Biochemist: The target is a putative PIN-family toxin of a toxin-antitoxin system from Chloroflexota: MRVLLDTNILISYLLHPDSDSPVVQIVEAAVLGHFTLLLPEALLAELAARIATKPYLAQRIKPEQLAQLADILRDVAVTVPRIAQAIPAVTRDPKDDYLLAYALVGQADCLVTGDDDLLALGNRAGIAILSPRAFWETFSG

The starting binder is a nanobody, numbered sequentially along its chain: QVQLVESGGGLVQAGGSLRLSCAASGSRIERLRTGWYRQAPGKQRELVAAITSLGLTTYADSVKGRFTLSRDNAKNTVYLQMNSLKPEDTAVYYCNVGSKGRYWGQGTQVTVSS

Predicted structure:
């Protein structure tokens, strides 16, 4: 099973890596190789930029924590190469369009997100769009 | 499947030192949180020291300054250096990898005599 995680899932992990939340369970399952984690080529740069530009994240997430997550993800994830073509505008948010495009190109079975606009799409082009809790209950269950 | 083997427990006099080891197989421990918990007879299992997957180390207040958690990634092993031991440190010590529902060692007994 091939799974793409929304950038916000990784931010939640960075904020609370010692919790027992669905987010932590999912990232641990990926690290353990229980499913194939897909990593868009530019996702780590987007993650770094989002942390640097939001004071509440920059105050809570140390650079060495982000570097360690990046090393883990490079080690265990399958990289989805940069999409050279223009990404279609199918939602009201270009970041959601970006995630959908990478899920399609990466042949994801699941896209895991807390974004209500993406969740409202349900199943799109053979990709199940699930909240972290819904994914974990289905995957573990 | 991750398997964990603790060693280094035993009987020691108060003021003494012990070094616990937890050797892991099946996954790289630096990619997951790792920690030591302890359980004294009739008590709940409690956190002693942990390091997150992201490198943040925490200690229980009762052991700060006396215990040091370290990790050797090449050996896939986490250590607990226990100095200035007290009788109240007497417990079974357990290694944990991942969230609390994932992987636990069988435990190693630490007994501190007065």

Structural biologist: All structures and binding changes here are computed predictions, not observations.

Biochemist: Is Ser53→Gln/Tyr103→Ile in the binder likely to hurt the interaction?

Structural biologist: Ser53 in CDR2 hydrogen-bonds to target Tyr13, and Tyr103 in CDR3 rests against target Leu32. The changes likely hurt badly. No reliable pose emerges, so neither can be singled out.

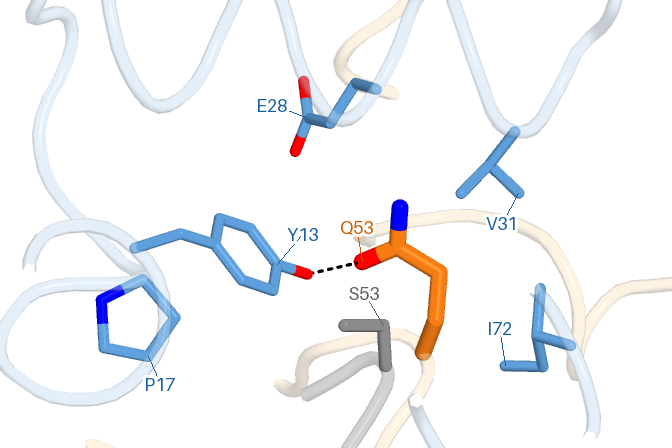
Ser53→Gln near target Tyr13, with the old side chain gray, the new orange and target residues blue. In every panel, a dashed line is a polar contact in that particular model; the discussion ignores those that don't recur across predictions.

Biochemist: Does Arg33→His/Arg102→His hold on as well as the starting design?

Structural biologist: Arg33 in CDR1 contacts target Asp18 and salt-bridges Asp20; Arg102 in CDR3 engages target Gln25, Glu28 and Leu32. The predicted hold is far weaker, with no dependable pose. Shorter, mostly neutral histidines probably cannot replace these positive charges.

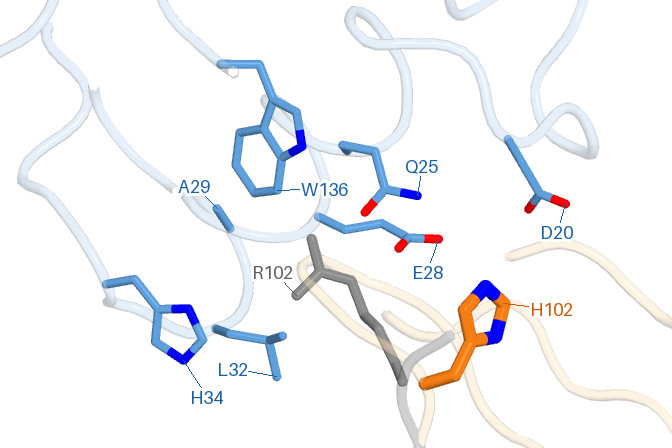
Arg102→His overlaid on the earlier pose, near target Gln25 and Glu28.

Biochemist: Assess whether Ser27→Asn/Arg31→Gly, in CDR1, gains or loses affinity.

Structural biologist: Ser27 grazes target Val31 and Leu32; Arg31 lies against target Val31, Ile72 and Val76 and salt-bridges Asp75. A large loss is expected. Asn27 bonds to target Leu32's backbone, but Gly31 makes little contact, and binder Glu30 loses its bond to target Gln68. Removing arginine's packing and charge probably outweighs the gain.

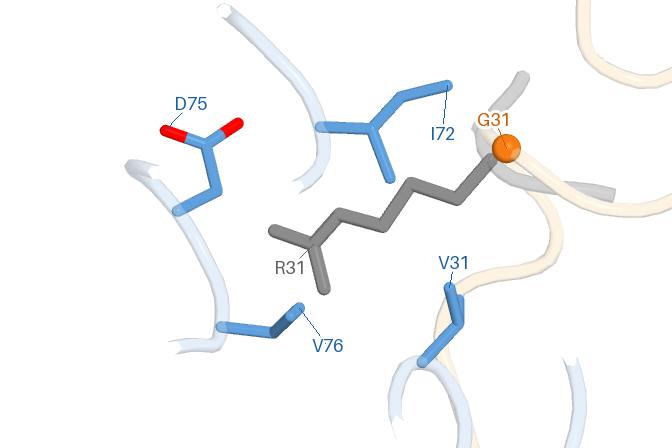
Arg31→Gly beside target Val31, Ile72, Asp75 and Val76.

Biochemist: Is Arg31→Val/Arg33→Gln an improvement?

Structural biologist: These arginines pair with target Asp75 and Asp20, respectively. The prediction is a severe regression, without a trustworthy pose. Neutral replacements cannot form salt bridges, which may explain it.

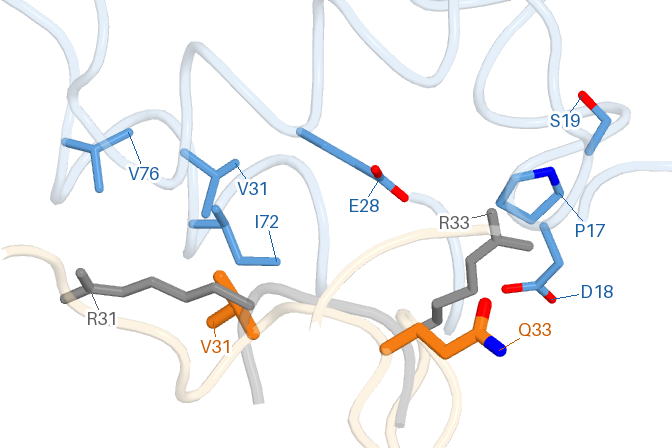
Arg31→Val/Arg33→Gln near target Asp18, Val31 and Ile72.

Biochemist: Would you keep Arg33→Ser/Lys100→Arg or drop it?

Structural biologist: Arg33's side chain and the backbone of Lys100, in CDR3, both engage target Asp20. Drop it; predicted binding suffers greatly. The pose is uncertain, but serine presumably lacks the reach and charge for that acidic loop.

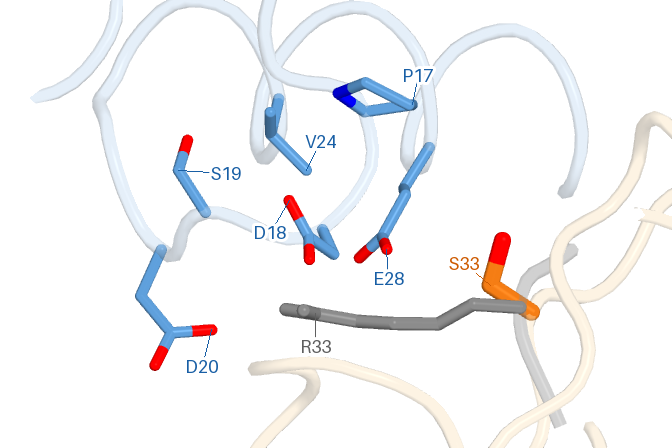
Arg33→Ser overlaid on the earlier pose, near target Asp18 and Asp20.

Biochemist: Would Arg31→Tyr/Leu32→Tyr harm the interaction?

Structural biologist: Both CDR1 residues touch target Val31, and binder Leu32 also meets target Glu28 and Leu32. Substantial harm is predicted, and no clear pose results. Two bulky rings may fit poorly against these helices.

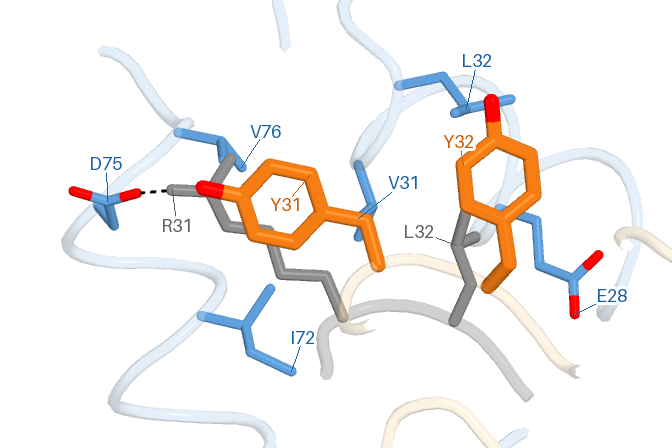
Arg31→Tyr/Leu32→Tyr near target Glu28, Val31 and Ile72.

Biochemist: Does Arg31→Phe/Gly98→Asn still hold the target as well?

Structural biologist: Arg31 covers the hydrophobic patch beside target Asp75, while Gly98 in CDR3 only brushes target Glu28. The modelled hold is much weaker, and the placement unresolved. Phenylalanine offers packing without charge, though crowding by Asn98 could also matter.

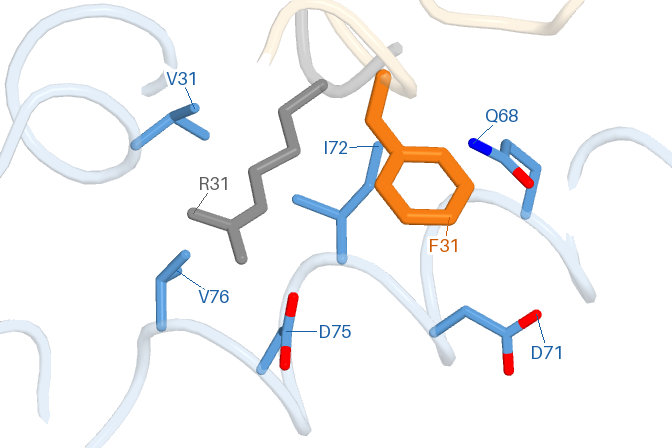
Arg31→Phe overlaid on the earlier pose, near target Ile72 and Asp75.

Biochemist: Is Ser27→Lys/Arg102→Lys likely to gain or lose affinity?

Structural biologist: Ser27 skims target Leu32; Arg102 leans on it, hydrogen-bonds to target Gln25 and salt-bridges Glu28. It likely loses a great deal. Lys27 bonds to target Leu32's backbone, but Lys102 hardly engages, and binder Glu30 and Arg31 shed contacts. Charge alone seems insufficient at 102, where arginine's branched tip offers several bonds.

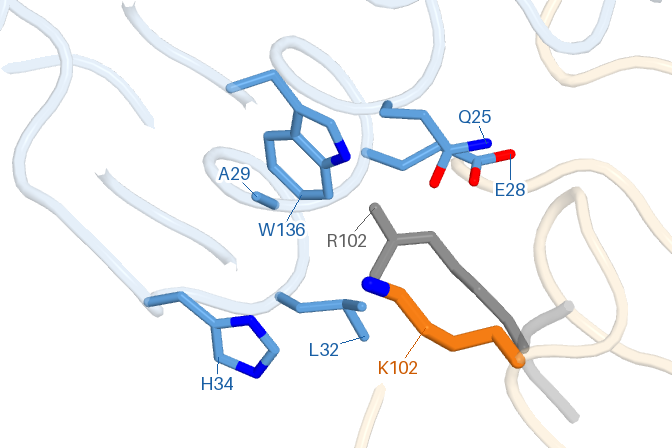
Arg102→Lys near target Gln25, Glu28 and Trp136.

Biochemist: Does Glu30→Gly/Tyr103→Phe improve binding?

Structural biologist: Glu30 in CDR1 bonds through its backbone to target Gln68, and Tyr103 touches target Leu32. A regression is predicted. Phe103 preserves that packing, but Gly30 disengages and binder Arg33 loses target Asp18 and Asp20. Flexible glycine may loosen CDR1.

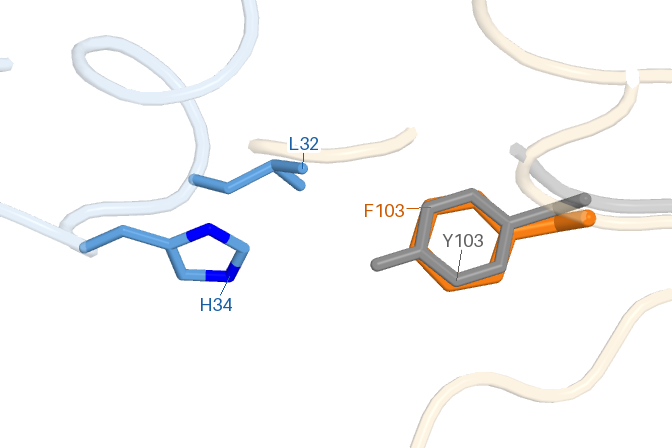
Tyr103→Phe beside target Leu32 and His34.

Biochemist: Would you keep or drop Glu30→Ser/Thr52→Asn?

Structural biologist: Glu30 has that bond to target Gln68, and Thr52 in CDR2 sits against target Pro17 and Asp18. Keep it; predicted binding improves, making this the current lead. Asn52 hydrogen-bonds to target Asp18, while Ser30 makes only light contact. Target Gln68 gains a bond to binder Ser53's backbone and loses contact with binder Leu54. The new bonds plausibly help, though the two changes' contributions cannot be separated.

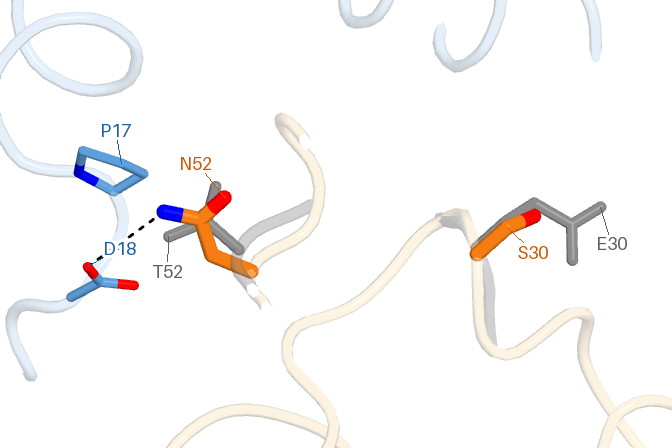
Glu30→Ser/Thr52→Asn, with target Pro17 and Asp18.

Biochemist: Is Asn52→Val/Ser53→Pro likely to hurt the current lead?

Structural biologist: Asn52 bonds to target Asp18, and Ser53 to target Tyr13 and Gln68. Yes, it likely hurts severely. Val52 touches Asp18 without bonding, Pro53 retains only the backbone bond to Gln68, and nearby hydrophobic packing shifts. Losing two hydrogen bonds together may be too costly.

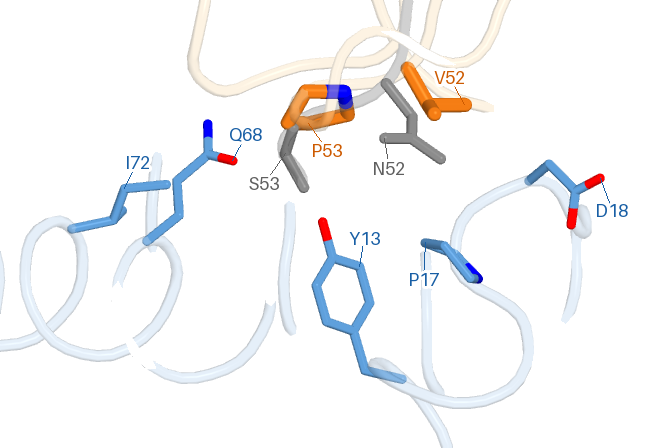
Asn52→Val/Ser53→Pro near target Tyr13, Asp18 and Gln68.

Biochemist: Does Ser30→Thr/Ser99→Asp hold on as well as the current lead?

Structural biologist: Ser30 brushes target Gln68 and Ile72; Ser99 in CDR3 hydrogen-bonds to target Gln25 and Glu28. The computed hold is far poorer. Thr30 has no stable contact, and CDR1's packing rearranges. Asp99 keeps just the backbone bond to Glu28 and sits near target Asp20, suggesting charge repulsion.

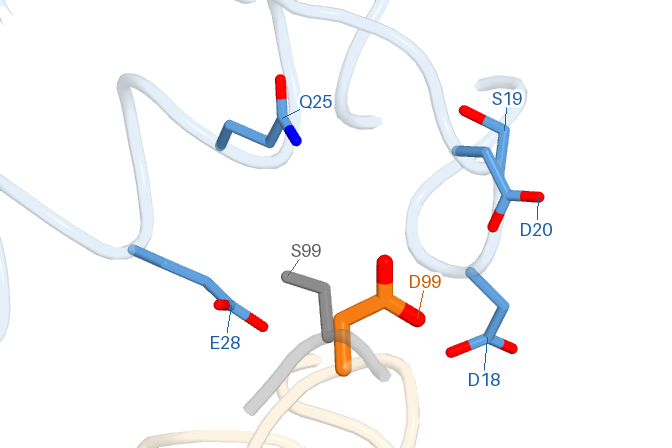
Ser99→Asp near target Asp20, Gln25 and Glu28.

Biochemist: Should Asn52→Leu/Gly98→Arg gain affinity or lose it?

Structural biologist: Asn52 bonds to target Asp18, and Gly98 scarcely reaches target Glu28. A steep loss is expected, with no convincing pose. Leucine cannot make that bond, and arginine may not fit where glycine does.

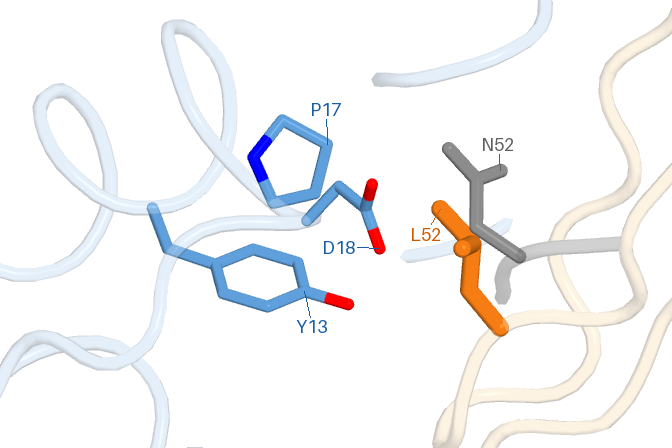
Asn52→Leu near target Tyr13, Pro17 and Asp18.

Biochemist: Does Arg31→Lys/Ser99→Leu represent an improvement?

Structural biologist: Arg31 spans the hydrophobic patch to target Asp75; Ser99 bonds to target Gln25 and Glu28. No, a major predicted regression, with the pose undetermined. Leucine probably suits serine's polar site poorly, and lysine may not replace arginine fully.

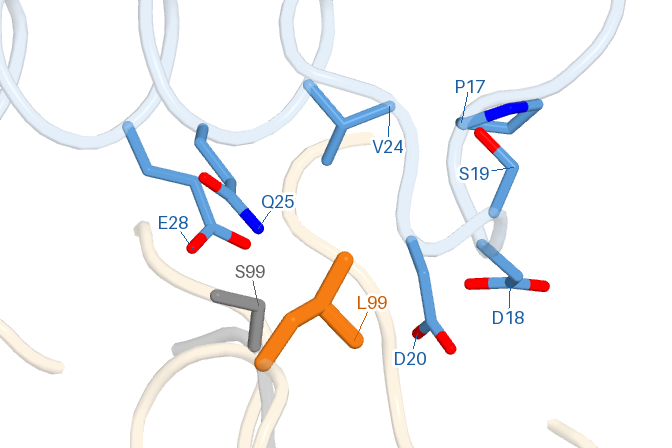
Ser99→Leu near target Asp20, Gln25 and Glu28.

Biochemist: Is Ser53→Pro/Leu56→Glu a variant to keep or drop?

Structural biologist: Ser53 bonds to target Tyr13 and Gln68, whereas Leu56, also in CDR2, has no lasting contact. Keep it; modelled binding improves, and it becomes the current lead. Glu56 hydrogen-bonds to target Gln65, despite lying near the similarly charged Asp18. Pro53 touches only lightly, and some contacts with target Gln25 and Leu69 disappear. The new bond may help, and proline may stiffen the loop, but the contacts don't fully explain the gain. Proline's earlier showing evidently depends on the accompanying changes.

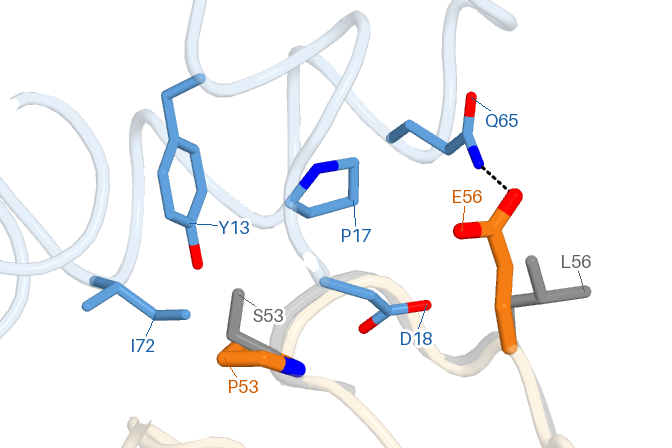
Ser53→Pro/Leu56→Glu near target Tyr13, Asp18 and Gln65.

Biochemist: Would Asn52→His/Arg102→Gln hurt this lead's interaction?

Structural biologist: Asn52 bonds to target Asp18; Arg102 engages target Glu28, Leu32 and the Gln25 backbone. It likely hurts a great deal. His52 bonds to target Pro17's backbone instead, binder Leu54 repacks, and Gln102 merely grazes Glu28. The missing salt bridge probably contributes.

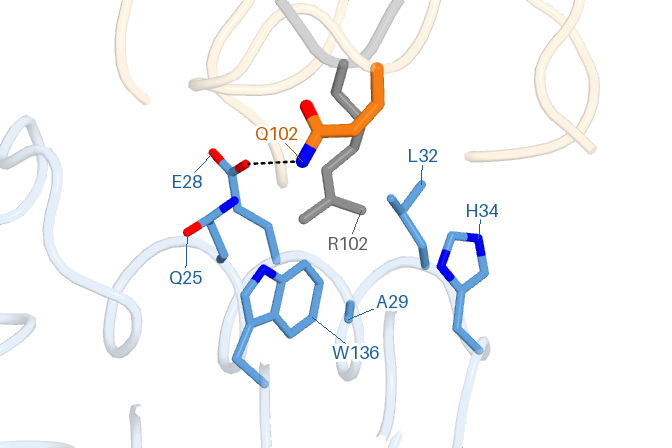
Arg102→Gln near target Gln25, Glu28 and Leu32.

Biochemist: Which design is best overall?

Structural biologist: Glu30→Ser/Thr52→Asn/Ser53→Pro/Leu56→Glu, predicted to bind far better than the start, with a confidently modelled interface: QVQLVESGGGLVQAGGSLRLSCAASGSRISRLRTGWYRQAPGKQRELVAAINPLGETTYADSVKGRFTLSRDNAKNTVYLQMNSLKPEDTAVYYCNVGSKGRYWGQGTQVTVSS

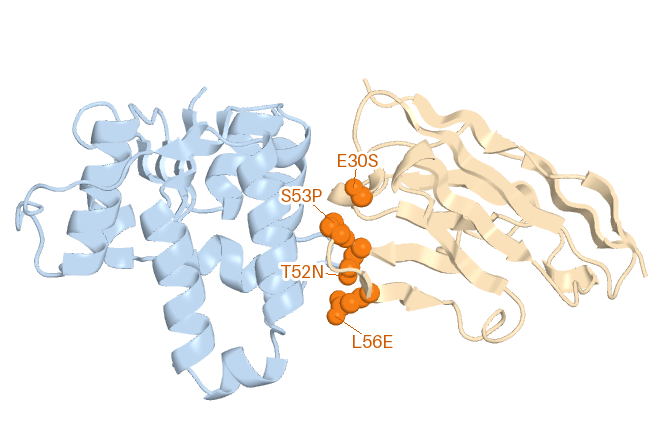
The final complex, with the target pale blue, the binder pale orange and changed side chains as orange spheres.

Biochemist: What does this target want from a binder?

Structural biologist: The predictions favor arginines at binder positions 31, 33 and 102, paired in the final design with target Asp75, Asp18 and Glu28. Hydrophobic packing supports them: binder Leu32 and Tyr103 against target Leu32, and binder Leu54 against target Leu14 and Pro17. They also favor hydrogen-bonding side chains, with binder Asn52, Glu56 and Ser99 facing target Asp18, Gln65 and Glu28, while binder Lys100's backbone holds target Asp20.

They disfavor replacing those arginines, even with lysine, putting hydrophobic residues at 52, enlarging Gly98, or placing acidic or bulky residues at 99. Every variant carries two changes, so these single-position preferences remain inferences.